# Mutating a nanobody against the flagellar protein FliS

The target, flagellar biosynthesis protein FliS from Gemmatimonas: MEIQAAGAEKLLCIVFEQLVVNLERARISMERQDIELRVVSLRRARNILTELLATLDFEKGGAIAIQLADLYQFMLYELVDIGQRGDVVTMRKLVNIASQLRDGFVGAQQQLASQKQLRSA

The starting binder, a nanobody (VHH): EVQLVESGGGLVQPGRSLTLSCAASGFTVSGYIMGWYRQAPGKQRELVAAISSGITYYADSVKGRFTISRDNAKNSIYLQMNSLRPEDTALYYCARSRMVGFTLEFDVWGQGTQVTVSS

The predicted pose of the binder on its target:
């Protein structure tokens, strides 16, 4: 399929990996009381989430798009409050959510790759 | 109406540089993951570079030679192509992304701008 040109799956994995990385950096910054790293990492994470939310196709994505939008919005809301309070416990929960999102996207790409190999001539 | 218009292609000698531009209308580039694709004759369309607020991505074949950038004031993205090779000869497309389920699809494309690298 021309629409799924080579590289799209790698880009998506990079986007979610960078979300996880910056949430982890924010968590570490709170444990170390590194205000500068906290501000930068949270801004990057919020920017990634905002782009993921804006990119959702609700018409084609249906219920999955609604669920992802709710999750991204929840994470954005929590990050505002966490950044002010330095709430490491809640930050760890957000890291876990982002990791599950990354793993879910990786698993979906592996299924598509396996089906592609079965169909290749 | 949503549109992407590429420009800046041309005929260049190997080793030279070229800057491609993509002007967007009907939406704001800063809120989307944007990409440059290329298609050489007889080959599949391939992602060359992509940009968002937090990341850039480059295909291995162009890493270190190409740079994607964004100018929010002009609502445009650019591809700086240095050290051009004959293998870079292709029609270059600008594209806007959408998330469909767990996949990233590009839903808006420009008409493309031709880059030809030849002696």
């Amino acid at each position: 399929m021309e629409i799924q040109a080579a590289g799209a799956e790698k880009l998506l994995c990079i986007v979610f990996e960078q979300l996880v990385v910056n949430l982890e950096r924010a968590r570490i910054s709170m444990e170390r009381q590194d205000i500068e790293l906290r501000v930068v990492s949270l801004r990057r994470a919020r920017n990634i989430l905002t782009e993921l939310l804006a990119t959702l196709d609700f018409e084609k994505g249906g219920a999955i798009a609604i669920q992802l939008a709710d999750l991204y919005q929840f994470m954005l809301y929590e990050l505002v409050d966490i950044g002010q309070r330095g709430d490491v416990v809640t930050m760890r929960k957000l890291v876990n959510i982002a990791s599950q999102l990354r793993d879910g996207f990786v698993g979906a790409q592996q299924q598509l790759a396996s089906q592609k190999q079965l169909r290749s001539a | 109406e949503v549109q992407l218009v590429e420009s800046g292609g041309g005929l260049v000698q190997p080793g030279r540089s070229l800057t491609l531009s993509c002007a967007a209308s009907g939406f704001t580039v800063s809120g989307y993951i944007m990409g440059w694709y290329r298609q050489a004759p007889g080959k599949q369309r391939e992602l060359v570079a992509a940009i968002s607020s937090g990341i850039t991505y480059y295909a291995d074949s162009v890493k270190g030679r190409f740079t994607i950038s964004r100018d929010n004031a002009k609502n445009s993205i650019y591809l700086q192509m240095n050290s051009l090779r004959p293998e870079d000869t292709a029609l270059y497309y600008c594209a806007r992304s959408r998330m469909v389920g767990f996949t990233l699809e590009f839903d808006v494309w420009g008409q493309g701008t031709q880059v030809t690298v030849s002696s």

Residues are numbered sequentially along each chain, without an antibody numbering scheme. All structures and changes in binding were computed rather than measured, and reflect how a structure prediction model judged each interface.

## The site

The nanobody sat on a mostly helical surface. Its second binding loop, CDR2, lay against target L11, I14, V15 and Q18 and formed hydrogen bonds to target E51, which also made a salt bridge with binder framework residue R70. CDR3 reached target L12, T55 and F105 and ran alongside a target loop carrying L56, D57 and K60.

Each candidate carried one mutation made on the best design so far and was compared with that design.

## E to R at position 105

Binder E105, in CDR3, formed a salt bridge with target K60, and this mutation reversed its charge. The change was predicted to be harmless but no help, so the starting design stayed. Arginine found no stable partner on the target, and binder M99 lost contact with target F105. The salt bridge apparently contributed little.

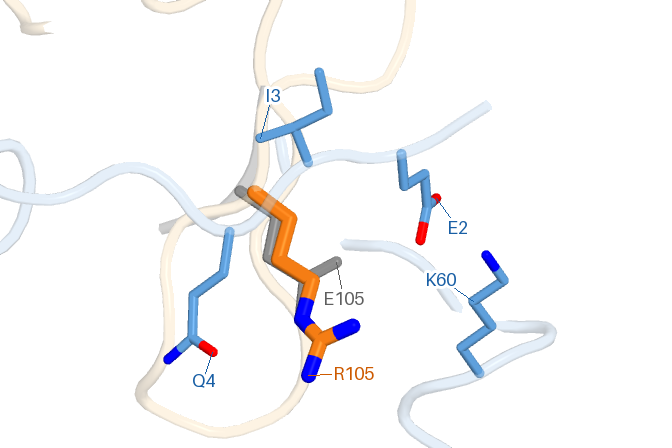
E to R at binder position 105 with target E2, I3, Q4 and K60, showing the old side chain in gray, the new one in orange and target residues in blue. Only one of the repeated predictions is pictured each time, with dashes for its possible hydrogen bonds; the text counts only contacts that most of the models share.

## F to M at position 102

Methionine replaced binder F102, whose ring rested against target G104, F105 and A108 while a backbone hydrogen bond linked it to target Q109. The candidate was an equally good predicted binder and was not kept. Methionine preserved all of this except the G104 contact, suggesting that a flexible hydrophobic side chain could stand in for the ring.

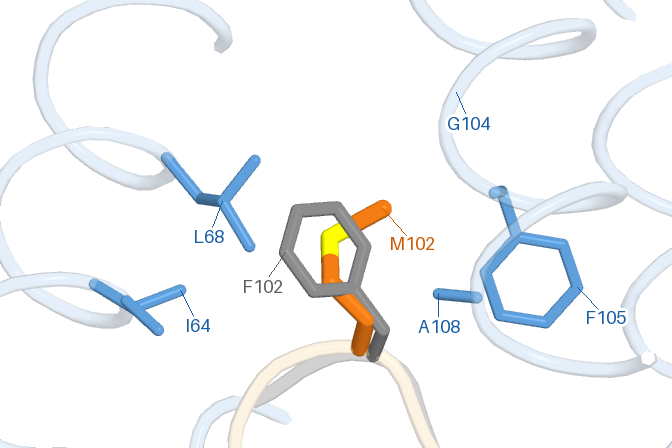
F to M at binder position 102, with target I64, L68, G104, F105 and A108.

## F to G at position 102

Glycine removed the binder side chain that lay against target G104, F105 and A108. This made a poorer predicted binder. The complex could not be modelled with confidence, so the new contacts were unknown. Set beside methionine, the result suggested a need for nonpolar bulk, although glycine may also have loosened the loop.

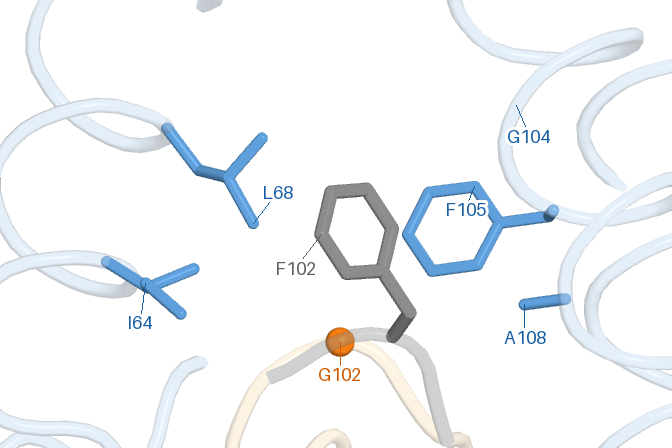
F to G at binder position 102, beside target G104, F105 and A108.

## M to K at position 99

Binder M99 nestled among target L12, T55, L56 and F105, and its backbone paired with that of target T55 and D57. Lysine here was predicted to be very harmful. No reliable binding geometry emerged, but a likely cause was the cost of taking a charged group out of water into largely hydrophobic surroundings.

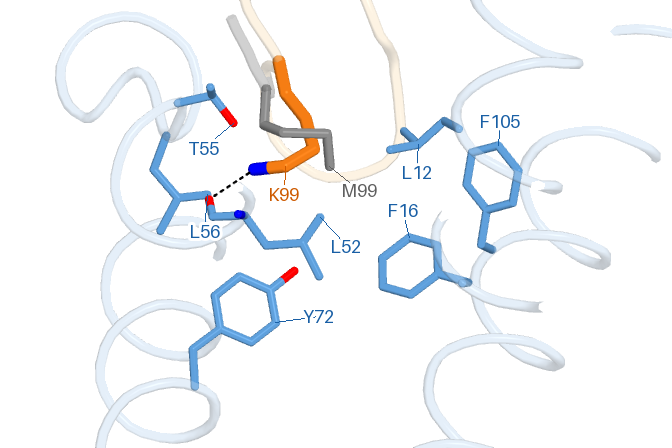
M to K at binder position 99, among target L12, F16, L52, T55, L56, Y72 and F105.

## S to M at position 52

In CDR2, binder S52 made a hydrogen bond to target E51. Exchanging it for methionine gave a far better predicted binder, which became the best design so far. The longer side chain reached target V15, E51, L52 and T55. Binder I33 also gained contact with target L12, and binder Y57 with target G7. Filling nonpolar space between the helices probably outweighed the lost hydrogen bond.

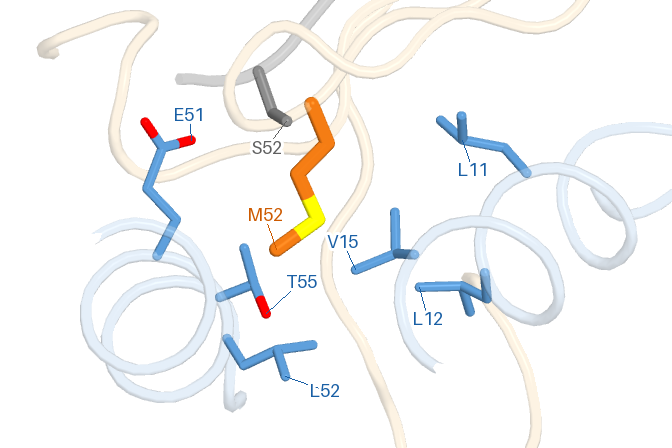
S to M at binder position 52, with target L11, L12, V15, E51, L52 and T55.

## E to R at position 105, with M52

With M52 in place, binder E105 still paired with target K60. Reversing its charge was again predicted to be harmless, with no gain to carry forward. This time arginine lay against K60 despite their like charges, and binder Y57 lost contact with target G7. Surrounding water may have softened the repulsion.

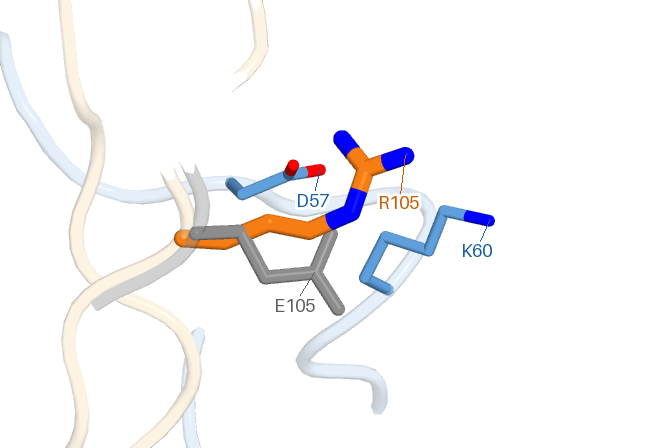
E to R at binder position 105, near target D57 and K60.

## Y to S at position 32

Binder Y32, in CDR1, only grazed target T55. Serine was predicted to be helpful, and it joined M52 in the best design so far. It too just brushed T55, while binder M99 recovered a contact with target L56 seen in the starting design. Direct contacts did not explain the gain; perhaps the smaller residue let neighboring loops settle.

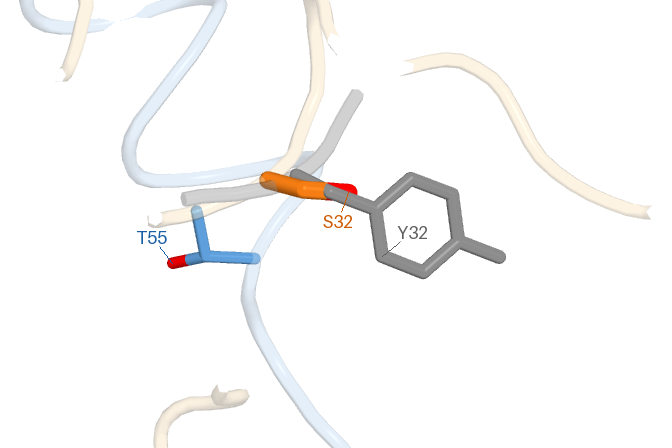
Y to S at binder position 32, near target T55.

## S to F at position 32

This mutation put an aromatic ring back in place of binder S32, which hardly reached target T55. The result was a poorer predicted binder, so serine stayed. Phenylalanine made the same marginal contact. Since both rings fared worse than serine, bulk seemed the likelier problem than the lack of a hydroxyl.

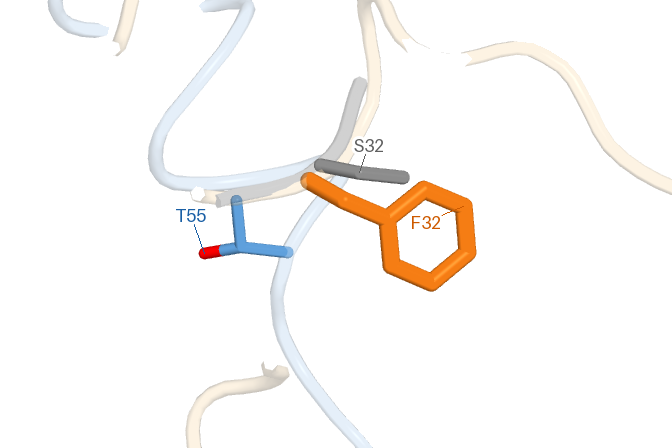
S to F at binder position 32, near target T55.

## S to W at position 53

Binder S53 sat against target E51 and made a backbone hydrogen bond to it. Tryptophan was predicted to be harmful. Its ring spread across target R44, N47, I48 and E51, but the hydrogen bond disappeared. Touching more of the target apparently could not make up for disturbing a close polar fit.

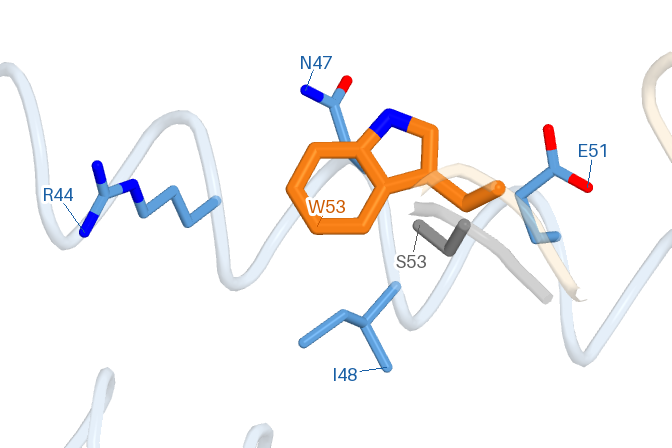
S to W at binder position 53, with target R44, N47, I48 and E51.

## R to D at position 98

Aspartate replaced binder R98, a CDR3 residue that donated hydrogen bonds to the backbone of target T55 and L56. This candidate was a poorer predicted binder. Those bonds were gone, the new negative charge lay near target D57, and binder M52 lost contact with target T55. Both the missing donor and the repulsion could have contributed.

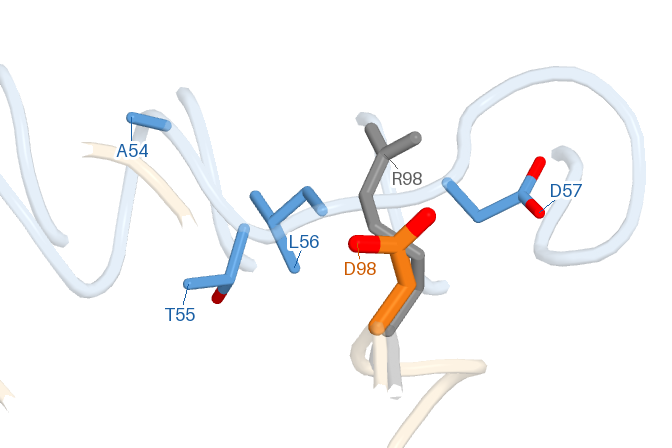
R to D at binder position 98, alongside target A54, T55, L56 and D57.

## I to M at position 55

Binder I55, in CDR2, fitted against target L11, I14, V15, Q18 and I48. Changing it to methionine was predicted to be harmful. The side chain let go of target L11 and I14, and binder M52 slipped off target T55, although binder F106 picked up target A5. The branched shape of isoleucine seemed to matter beyond its hydrophobicity.

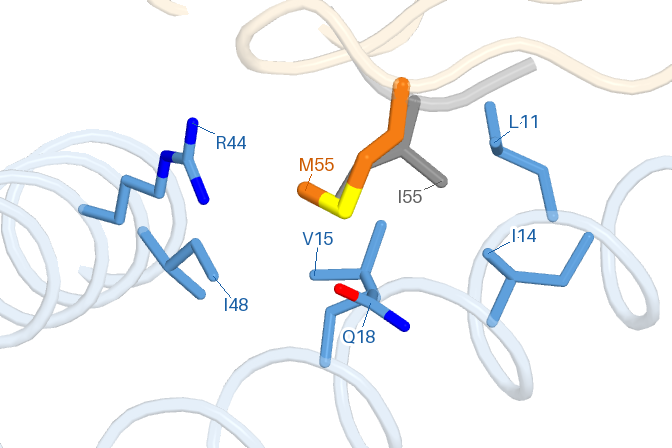
I to M at binder position 55, among target L11, I14, V15, Q18 and I48.

## E to Q at position 105

Glutamine kept the shape of binder E105 but removed the charge that paired with target K60. The mutation was predicted to be harmless, and the best design so far was unchanged. Glutamine only skimmed K60. As with arginine, the salt bridge looked dispensable, which is common for ion pairs exposed to water.

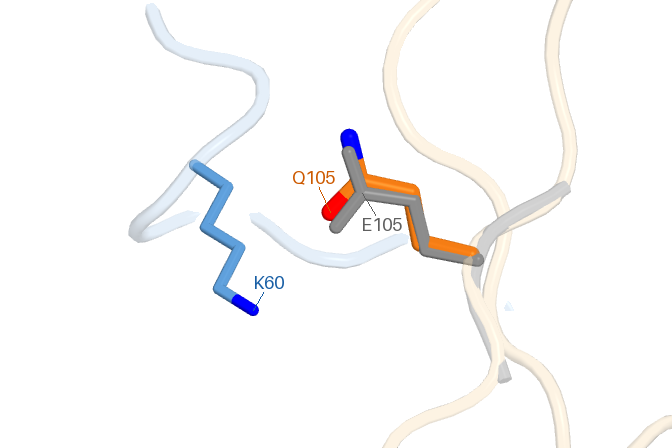
E to Q at binder position 105, beside target K60.

## I to R at position 55

Arginine took the place of binder I55 against target L11, I14, V15, Q18 and I48. A far poorer predicted binder resulted. Only the V15 and Q18 contacts survived, and binder M52, Y57 and M99 lost target T55, I14 and L56, respectively, while binder F106 gained target A5. A long, charged side chain probably fitted this greasy patch so badly that it unsettled the wider interface.

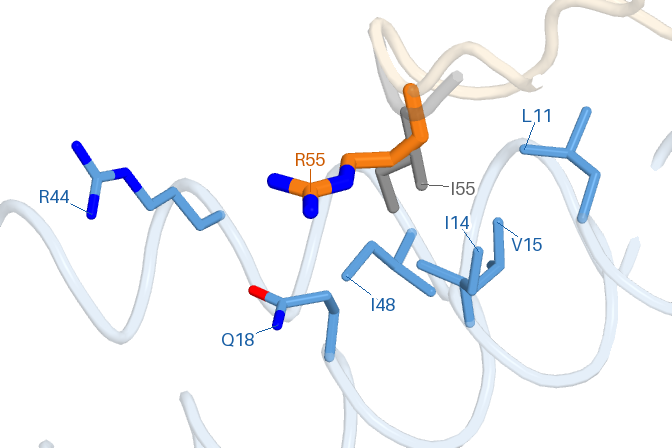
I to R at binder position 55, with target L11, I14, V15, Q18, R44 and I48.

## M to S at position 52

Binder M52, which touched target V15, E51, L52 and T55, was returned to serine, now with S32 present. The reversal was predicted to be harmful. Serine touched only target L11, and a new contact between binder F102 and target L68 did not compensate. This supported the idea that methionine helped by filling space between the helices.

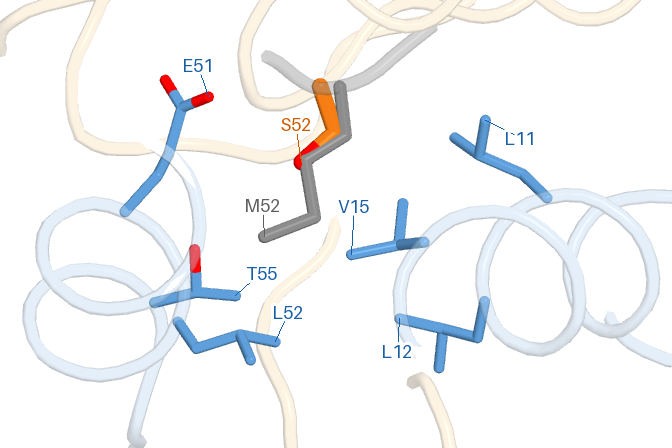
M to S at binder position 52, with target L11, V15, E51, L52 and T55.

## T to Y at position 56

Binder T56 made only glancing contact with target L11 and I14. With tyrosine there, the nanobody was a poorer predicted binder. The ring merely brushed I14, so the contacts offered little explanation. Threonine may have better supported the backbone between binder I55 and Y57.

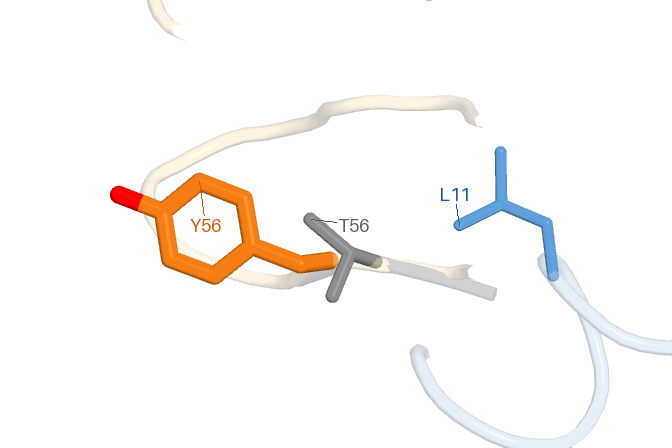
T to Y at binder position 56, near target L11.

## Y to F at position 57

This mutation removed the hydroxyl from binder Y57, which lay over target K10, L11 and I14. The candidate was neither a better nor a poorer predicted binder, and tyrosine was retained. Phenylalanine held the same contacts and added target G7, while binder F106 reached target A5. The ring appeared to do the useful work.

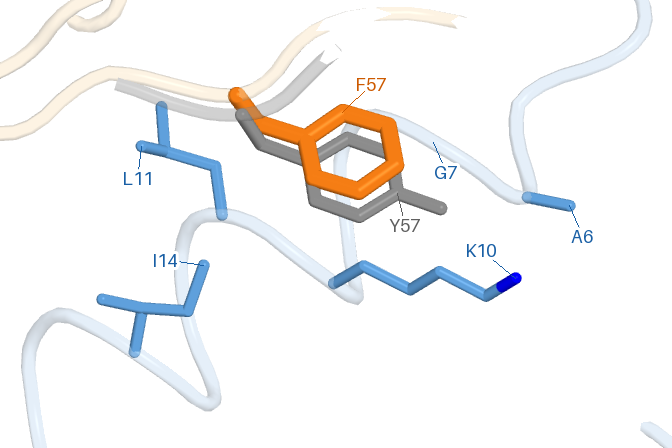
Y to F at binder position 57, with target G7, K10, L11 and I14.

## S to T at position 53

Threonine added a methyl group to binder S53, the residue resting on target E51 and joined to it by a backbone hydrogen bond. The addition was predicted to be harmful. Threonine kept the bond and gained target I48, but binder M52 lost target T55 and binder I55 lost target L11. Together with tryptophan, this suggested that extra bulk here disturbed the seating of CDR2 even when the bond survived.

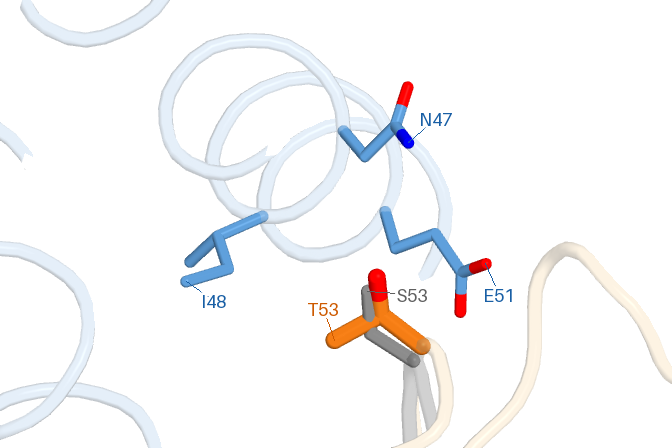
S to T at binder position 53, beside target N47, I48 and E51.

## Y to R at position 57

The ring of binder Y57, covering target K10, L11 and I14, was exchanged for arginine. That produced a poorer predicted binder. Arginine kept those contacts and added a hydrogen bond to the backbone of target G7, but it brought a positive charge close to target K10. Repulsion and the loss of a flat nonpolar face were both plausible costs.

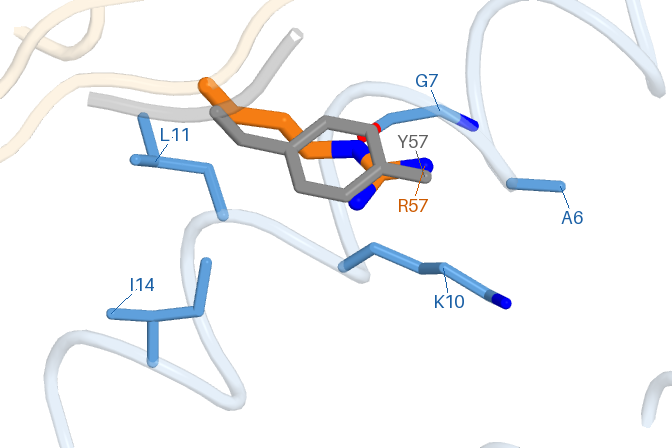
Y to R at binder position 57, with target G7, K10, L11 and I14.

## S to R at position 30

Binder S30, in CDR1, lay at the fringe of the site and scarcely met target E51. Arginine was predicted to be harmless, without enough benefit to be kept. It also stayed at the margin and formed no salt bridge. Binder G31 gained a backbone hydrogen bond to target E51, with no evident effect.

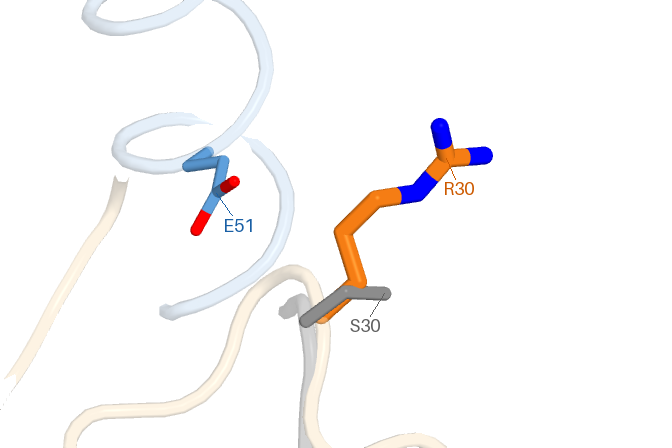
S to R at binder position 30, near target E51.

## The final design

The best design overall: EVQLVESGGGLVQPGRSLTLSCAASGFTVSGSIMGWYRQAPGKQRELVAAIMSGITYYADSVKGRFTISRDNAKNSIYLQMNSLRPEDTALYYCARSRMVGFTLEFDVWGQGTQVTVSS

It carried two mutations, S to M at position 52 and Y to S at position 32. It was a far better predicted binder than the starting nanobody, although confidence in its modelled interface was only moderate.

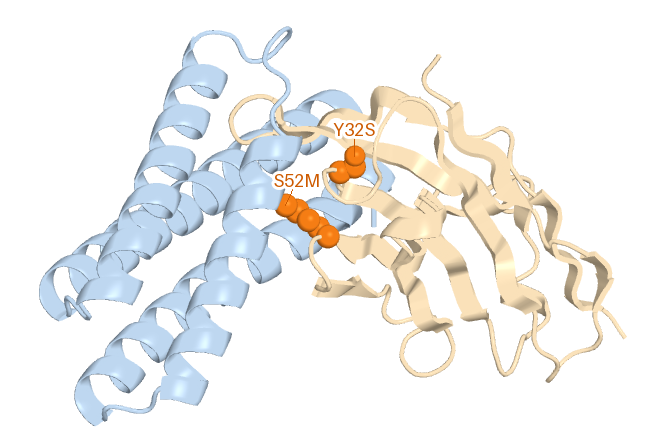
The whole final complex, with the target in pale blue, the binder in pale orange and the changed binder side chains, S32 and M52, as orange spheres.

## What this target wants from a binder

The predictions favored well-fitted hydrophobic side chains against the target's helices. In CDR2, that meant methionine at position 52 reaching target V15 and L52, isoleucine at 55 on the patch around target L11 and I14, and either tyrosine or phenylalanine at 57. In CDR3, it meant methionine at 99 and a sizeable nonpolar residue, phenylalanine or methionine, at 102, both against target F105.

Around that core, the predictions favored keeping binder R98 as a hydrogen bond donor to the target backbone, and small serines at binder positions 53 and 32. Binder positions 105 and 30 tolerated the changes tried but gained nothing from them.

The binder changes to avoid, by these predictions, were positive charge at 55, 57 or 99, aspartate at 98, glycine at 102, and extra bulk at 32, 53 or 56. Even a hydrophobic replacement fell short at 55, so the predictions favored matching the shape of each patch as well as its chemistry.